Student: A phenylalanine on one of the target's loops has side chains from two binder helices gathered around it. The target is a TfoX N-terminal domain-containing protein from Ktedonobacterales, possibly just one domain of it: MALTEKQQQILIQVEQAAQFYPHLEITFRKMFGGGMIYNAGRPIGSLTKQGLSLKLNADDRDLLLQEPGAEPLQHDGEAPSKQYVIVPEQISAEPEQLGPWLERSVSYVLTIPVKPRKKR

The starting design is a 71-residue minibinder: ESELERRLKEALAELEQMGEVDELEDVEVFYYRIMGYARKVKNLSPREKELLKQIKQLYEEIKEEIKKENQ

The predicted pose of the binder on its target:
Amino acid sequence: MALTEKQQQILIQVEQAAQFYPHLEITFRKMFGGGMIYNAGRPIGSLTKQGLSLKLNADDRDLLLQEPGAEPLQHDGEAPSKQYVIVPEQISAEPEQLGPWLERSVSYVLTIPVKPRKKR
Amino acid sequence: ESELERRLKEALAELEQMGEVDELEDVEVFYYRIMGYARKVKNLSPREKELLKQIKQLYEEIKEEIKKENQ
Repeated sequence: MALTEKQQQILIQVEQAAQFYPHLEITFRKMFGGGMIYNAGRPIGSLTKQGLSLKLNADDRDLLLQEPGAEPLQHDGEAPSKQYVIVPEQISAEPEQLGPWLERSVSYVLTIPVKPRKKR
Repeated sequence: ESELERRLKEALAELEQMGEVDELEDVEVFYYRIMGYARKVKNLSPREKELLKQIKQLYEEIKEEIKKENQ
């Protein structure tokens, strides 16, 4: 399923924003009418019909939620995400505004230990 | 094999990997994207339905495993 024009524009902004932070290793995997955004193979964001969402620690989540239009990522019939926040358009449309949020998301995810679970 | 069947097979493999290393909310975001798309497909084949059933079963197993870790 193809990405919408709005989704394609968001990805362009993400790529441009990442250029401000050379240590980021951002990749996107398109799937099912949107996709997942990764840094070094670890999920940091999601692109849905609601727009771009980013995985953030509690302090940065609370900070972003103060912006008009920001809200937790929420799938129909489910509780709102505790970590993924929809980045409002005034931020996601501007690479210089978006860049710091990408950096905060990546920095947060890098603090989360990677420990393989027991195989089934 | 349909294009959707192929992508569902890829999704099942990725969900398995996410369940081994990623957090529950990451797995949830991935899973609900798949289910949200599948609800809009009018005529799922028997193979596509089976793959979706397998994806749901795997998701529930991962969710249970992670909840045990957090107790």

What holds them together?

Tutor: Every structure and outcome here is computed, and no binding has been measured. That phenylalanine is target F32, met by binder helices 1 and 2. Helix 2 also lies across the target's strands, while the binder's acidic loop and helix 3 meet the target's basic tail.

Student: Starting in that binder loop, is binding predicted to be better with E23W?

Tutor: No, much worse. Binder E23 forms a salt bridge with target K55, hydrogen-bonds to Q83 and rests against I112. Tryptophan is bulky and uncharged, so it probably suits this spot poorly, but the complex is too uncertain to read new contacts.

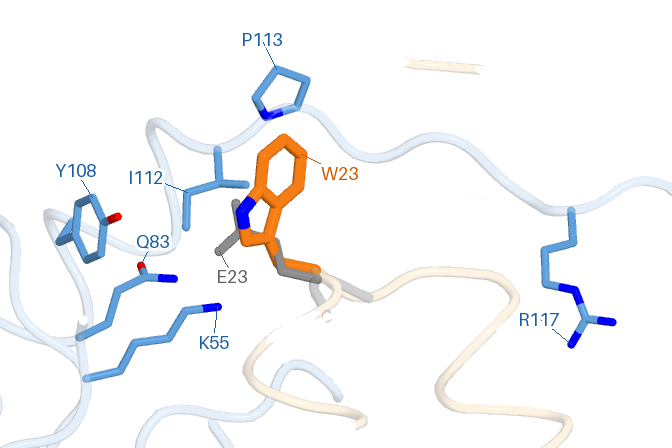
E23W near target K55, Q83 and I112, with the old side chain gray, the new one orange and target residues blue. Only one of the repeated predictions is pictured each time, with dashes for its possible hydrogen bonds; some don't hold up in repeat predictions, and the text doesn't count them.

Student: Would E23D+I62M be expected to help or hurt?

Tutor: Hurt, badly. The shorter aspartate keeps target K55 and Q83 but loses I112, and the binder loop's backbone bonds to target R117 disappear. M62, in helix 3, only grazes the tail, as isoleucine did. Glutamate's reach may matter, though either replacement could be responsible.

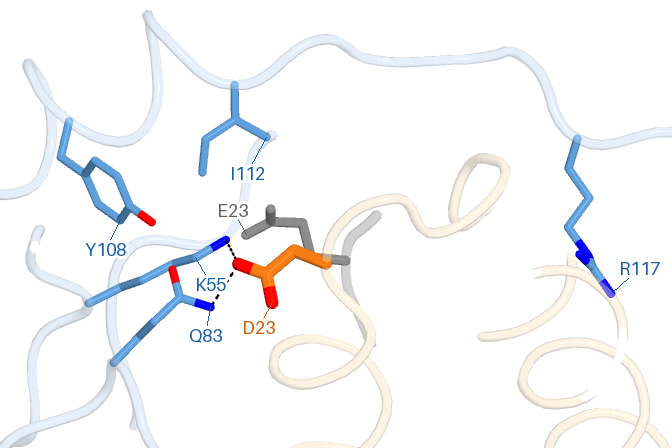
E23D near target K55, Q83 and I112.

Student: Does D26E reduce the predicted affinity?

Tutor: Yes, sharply. In helix 2, D26 sits against target P43, pairs with K55 and hydrogen-bonds to Y84. Glutamate gives up both polar links and bonds to target Y38 instead, while binder E14 loses its own bond to Y38. The same charge on a longer side chain seems a poor fit.

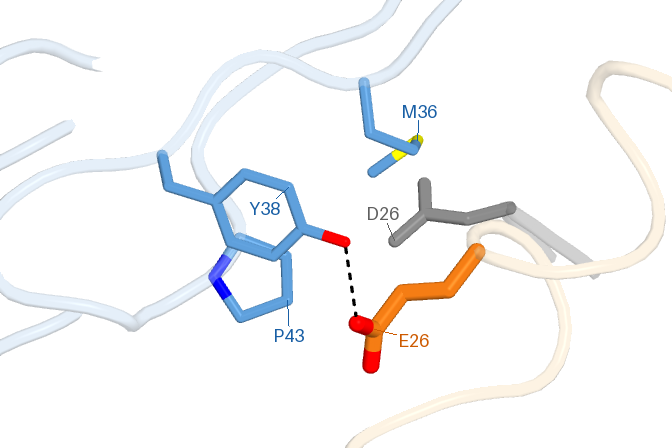
D26E near target M36, Y38 and P43, with the old binder laid onto the new pose.

Student: Relative to the running best, would L8I be expected to raise or lower binding?

Tutor: Lower it, most likely. L8, in helix 1, lies against target F32, which isoleucine hardly reaches. The binder loop also loses backbone bonds to target R117. Both side chains are hydrophobic, so branching nearer the backbone may simply fit the ring less well.

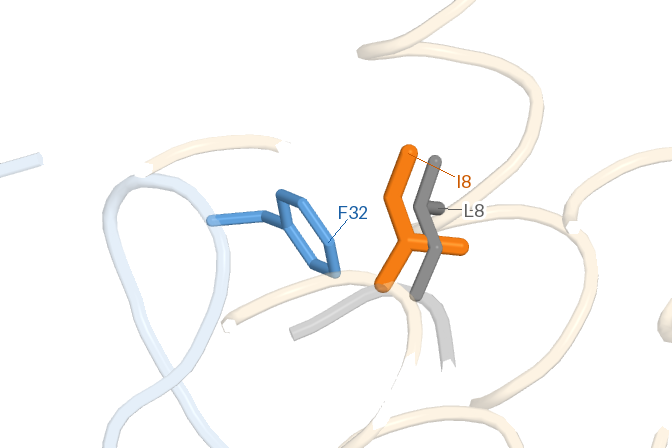
L8I beside target F32.

Student: Does the modelled binder hold the target better with D26L?

Tutor: No, far worse. Leucine touches target M36 and Y84 but can supply neither the salt bridge to K55 nor the hydrogen bond to Y84. The binder shifts, and its R7 and L8 leave target F32. Together with D26E, this suggests that both charge and length matter.

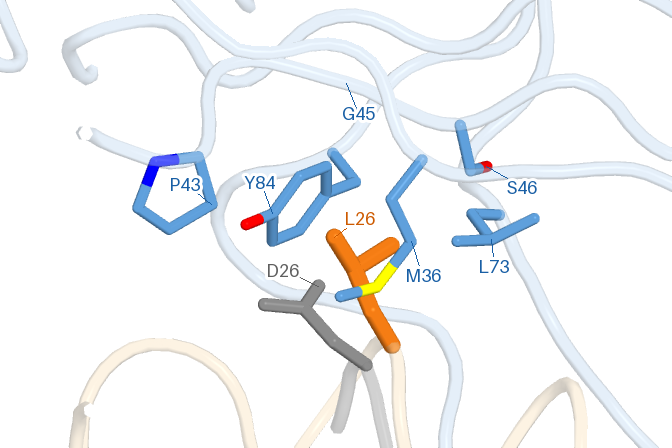
D26L near target M36, P43 and Y84, with the old binder laid onto the new pose.

Student: Would E25Y+Y32M help or hurt the predicted interaction?

Tutor: Hurt, by a wide margin. Both are in helix 2. E25 hydrogen-bonds to target S81, Q83 and the backbone of K82 and Q83; tyrosine trades those bonds for contacts around L73, H75 and P80. M32 loses the old ring's hold on target H75 and E78, and the binder shifts. This variant cannot separate the two effects.

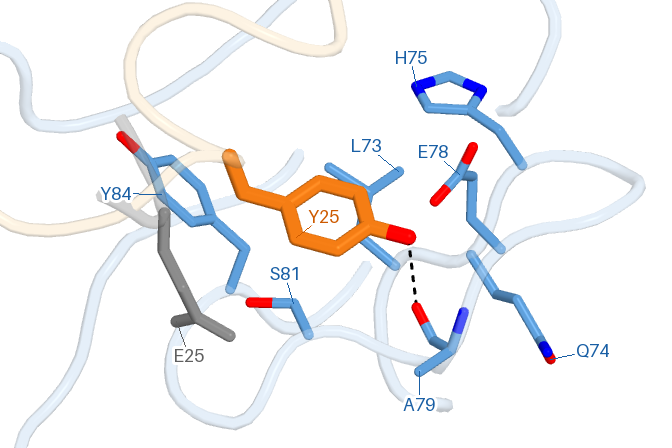
E25Y near target L73, H75, S81 and Y84.

Student: Is E14R+E20W predicted to reduce affinity?

Tutor: Yes, it reduces it. In helix 1, E14 pairs with target R29 and hydrogen-bonds to Y38. Arginine loses both links and puts positive charge beside R29. In the loop, W20 keeps the backbone bond to target R117 and adds contact with K118. Repulsion is a plausible cause, but is not isolated.

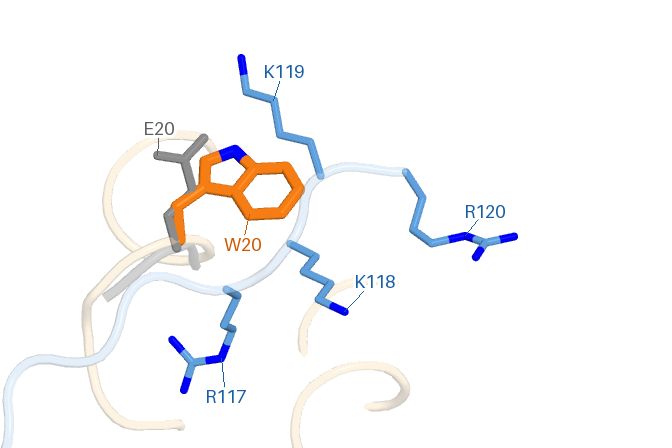
E20W beside target R117, K118, K119 and R120.

Student: Should we expect E25F+F30M to raise or lower binding?

Tutor: Lower it, steeply. Phenylalanine cannot make the side-chain hydrogen bonds of binder E25, and M30 removes a helix 2 ring that rests on target M31. No reliable arrangement emerges, so these are only possible causes.

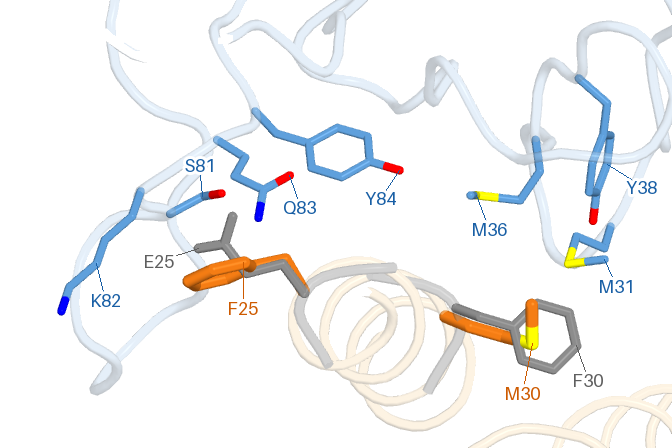
E25F+F30M near target M31, S81, K82 and Q83.

Student: Is the computed binding better with E25K+K40W?

Tutor: No, much worse. K25 merely touches target Q83, without glutamate's hydrogen bonds. W40, in helix 2, removes a positive charge near target K49 but finds no lasting partner. Lysine cannot accept hydrogen bonds as glutamate does, which may explain part of the loss.

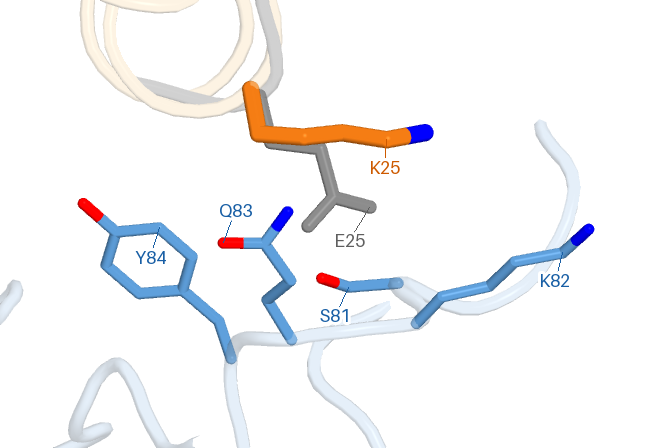
E25K near target S81, K82, Q83 and Y84.

Student: Would E25Y alone help or hurt in the predictions?

Tutor: Hurt, heavily. Tyrosine again spreads over target L73, H75 and P80, bonding to the backbone of H75 and A79. The original bonds go, the binder shifts, and its L8 and A11 leave target F32. So E25Y is damaging without Y32M, perhaps because accommodating the ring displaces the rest of the interface.

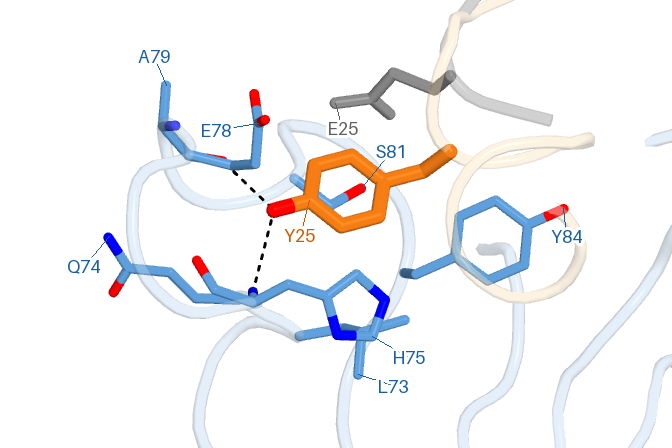
E25Y near target L73, H75, A79 and S81.

Student: Does D26E+R33Y reduce the modelled affinity?

Tutor: Yes, greatly. Binder R33, in helix 2, runs along target M31, F32, G34 and G35 and bonds to the backbone of L47. Tyrosine meets target G33 and T48 instead. Here E26 keeps the links to target K55 and Y84, but since D26E fares badly alone, R33Y cannot be singled out.

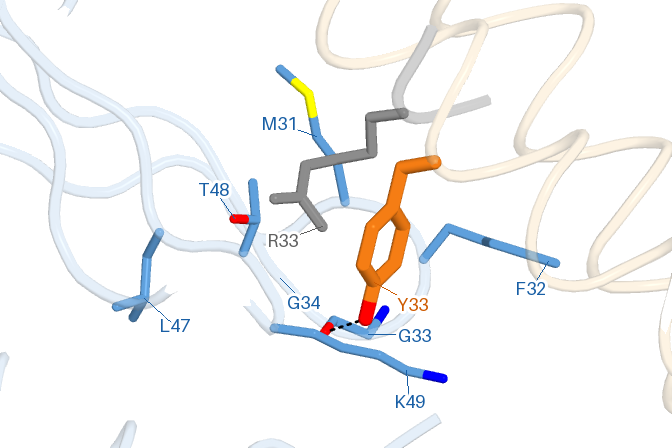
R33Y near target F32, G33, L47 and T48.

Student: Would L4P+D26E be expected to raise or lower binding?

Tutor: Lower it, a great deal. Binder L4 only brushes target F32, but proline may disturb helix 1, and D26E is already unfavorable alone. The placement is too uncertain for contacts to explain more.

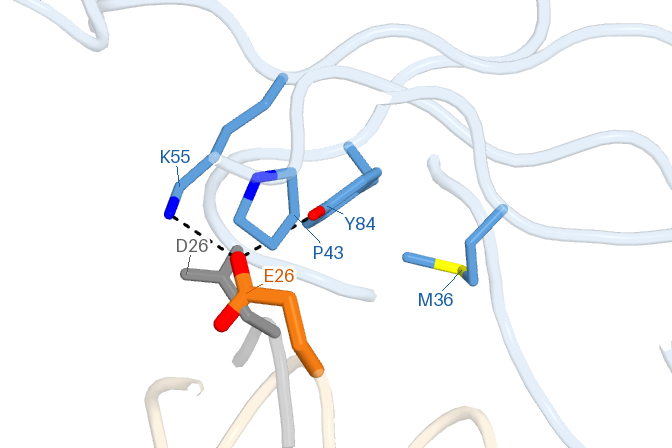
D26E near target M36, P43, K55 and Y84.

Student: Is the binder predicted to bind better with L58K?

Tutor: No, about the same. L58, in helix 3, skims target R120, and lysine has no stable contact. Binder E61 and E65 lose their salt bridges to R120, while binder R39 gains one with target D76. These may offset each other, or the tail contacts may count for little. L58 stays.

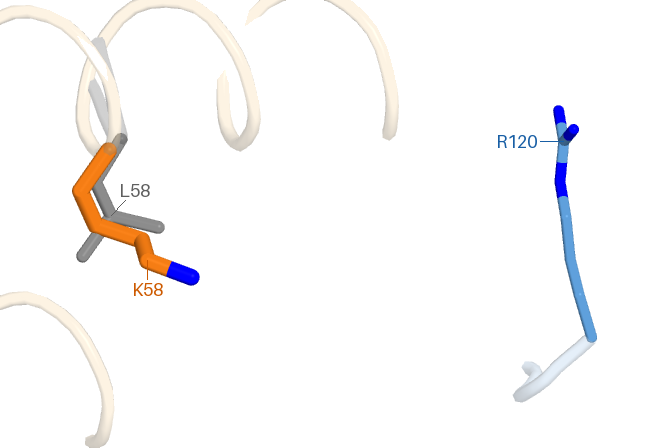
L58K near target R120.

Student: Would E20Y help or hurt the computed interaction?

Tutor: Neither, really. Tyrosine keeps the backbone bond to target R117 and lies along P116 to K119. That bond needs no particular side chain, which may explain the tolerance. The extra contact brings no clear gain, so the starting design remains the running best.

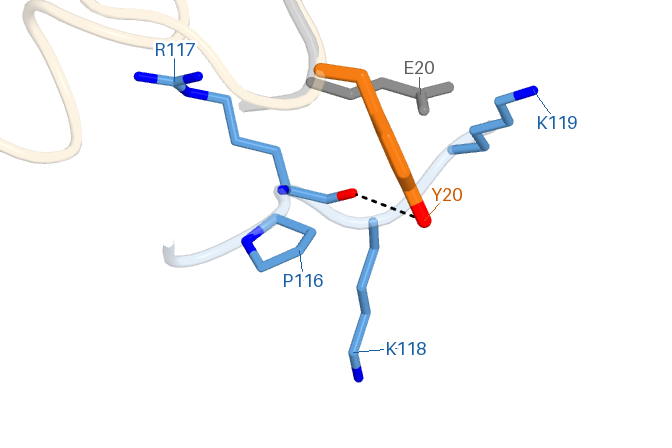
E20Y beside target P116, R117, K118 and K119.

Student: Is R7E+Y32G expected to reduce affinity?

Tutor: No, it raises it. R7, in helix 1, only leans on target F32; glutamate also bonds to its backbone and touches M1. G32 gives up the hydrogen bond to target E78 and most contact with H75. Meanwhile, binder E3 bonds to target M1, binder L4 settles against F32, and the backbone of binder V29 bonds to target H75. Both helices may seat more closely, though the credit cannot be divided. Both replacements enter the running best.

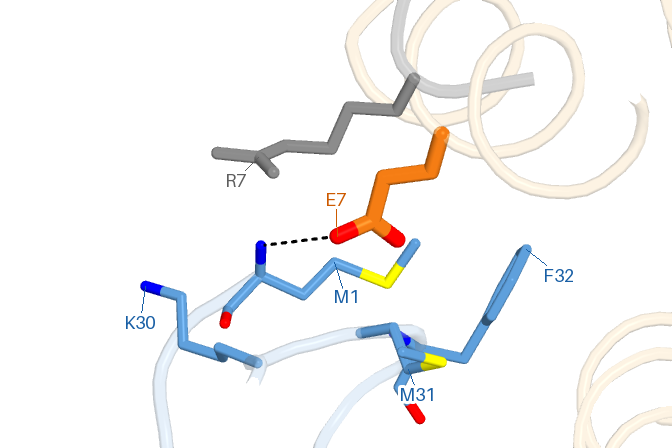
R7E near target M1, M31 and F32.

Student: Relative to this running best, should F30H raise or lower predicted binding?

Tutor: Lower it, most likely. Histidine still touches target M31, but nearby binder R33 loses contact with target F32 and its bonds to the backbone of G35 and L47. A smaller, more polar ring may suit the methionine less well and unsettle that arginine.

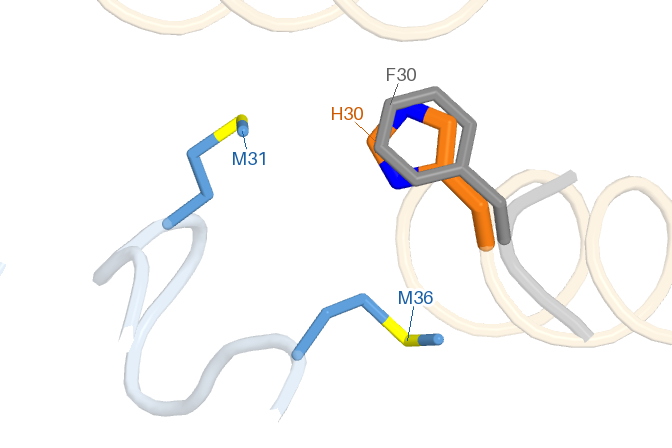
F30H near target M31 and M36.

Student: Does the modelled binder bind better with E20M+E23V?

Tutor: No, far worse. M20 keeps the backbone bond to target R117 but loses the touch glutamate now has with K119. V23 loses the salt bridge to target K55 and scarcely reaches I112. Since position 20 tolerates tyrosine and E23W fails alone, valine is the likelier cause.

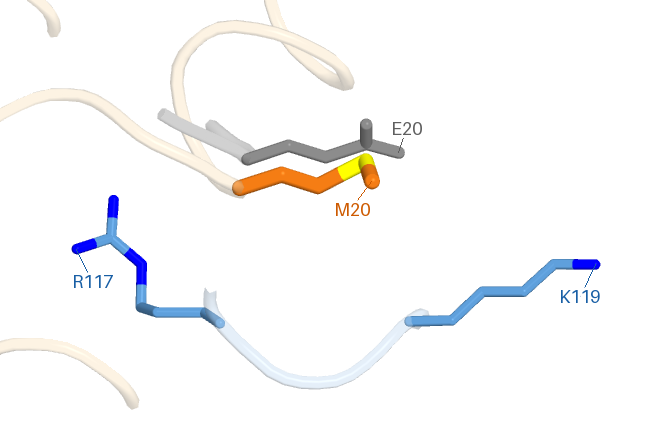
E20M beside target R117 and K119.

Student: Would E23G+R33N be expected to help or hurt?

Tutor: Hurt. Glycine abandons target K55 and I112. Asparagine bonds to target S46 and H75 but loses arginine's contact with M31 and F32 and its bonds to the backbone of G35 and L47. Both losses could matter, and the contacts don't explain why the drop is milder than with other replacements at 23.

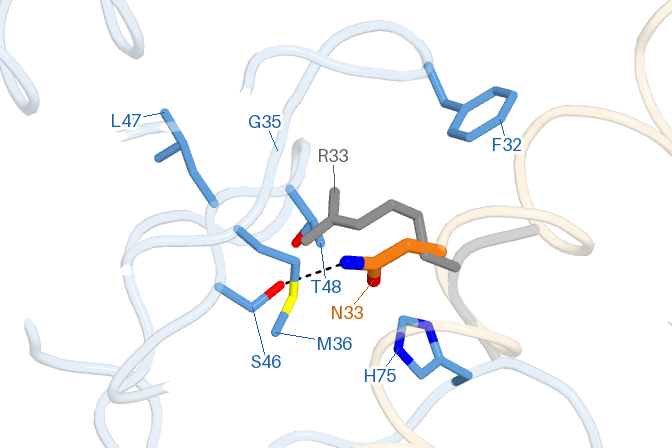
R33N near target G35, S46, L47 and H75.

Student: Does E14Y reduce the predicted affinity?

Tutor: No, it raises it. Tyrosine gives up the salt bridge to target R29 but lies against that arginine and keeps a hydrogen bond to Y38. Aromatic rings often pair well with arginine, which may outweigh the lost charge. The tail contacts also rearrange: the backbones of binder E16 and M18 bond to target R120, and binder Q17 takes over from G19 and E20 at R117. E14Y is carried forward.

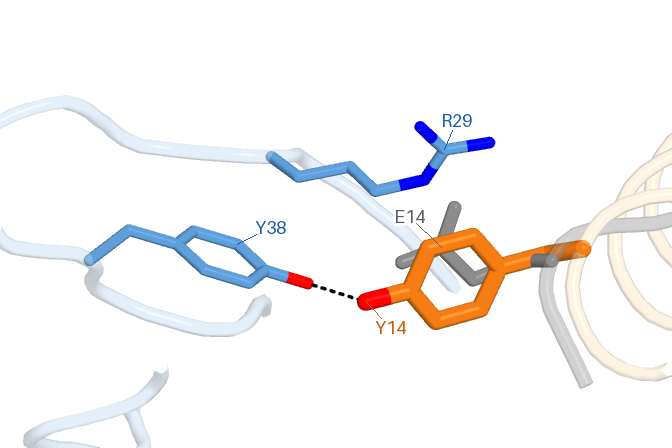
E14Y beside target R29 and Y38.

Student: Which design comes out best overall?

Tutor: The one with R7E+Y32G+E14Y, predicted to bind far better than the start, with a confidently modelled interface: ESELERELKEALAYLEQMGEVDELEDVEVFYGRIMGYARKVKNLSPREKELLKQIKQLYEEIKEEIKKENQ

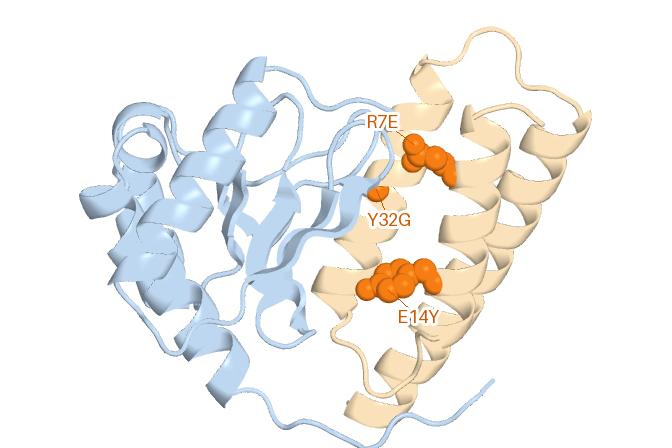
The final complex, with the target pale blue, the binder pale orange and the side chains that differ from the start as orange spheres.

Student: So what does this target want from a binder?

Tutor: The predictions favor enclosing target F32 with binder L4, L8, A11, I34 and Y37, with leucine preferred to isoleucine at 8. They favor glutamate at binder 7, bonding to the target backbone, together with glycine at 32, a pair never separated. At 14 they favor tyrosine, against target R29 and Y38.

In helix 2 they favor glutamate at 25 for hydrogen bonds around target S81, a short aspartate at 26 for K55 and Y84, and phenylalanine at 30 against M31. Arginine at 33 looks valuable for its reach to the target backbone, though it is never replaced alone. Every variant that changes binder E23 does worse, even though the final model shows it touching only target I112.

Binder positions 20 and 58, facing the tail, appear more forgiving. The predictions argue against rings or lysine at 25, a longer or nonpolar side chain at 26, and probably positive charge facing target R29. Above all, they disfavor gaining local contact at the cost of the hydrogen bonds in helix 2 or the fit around target F32.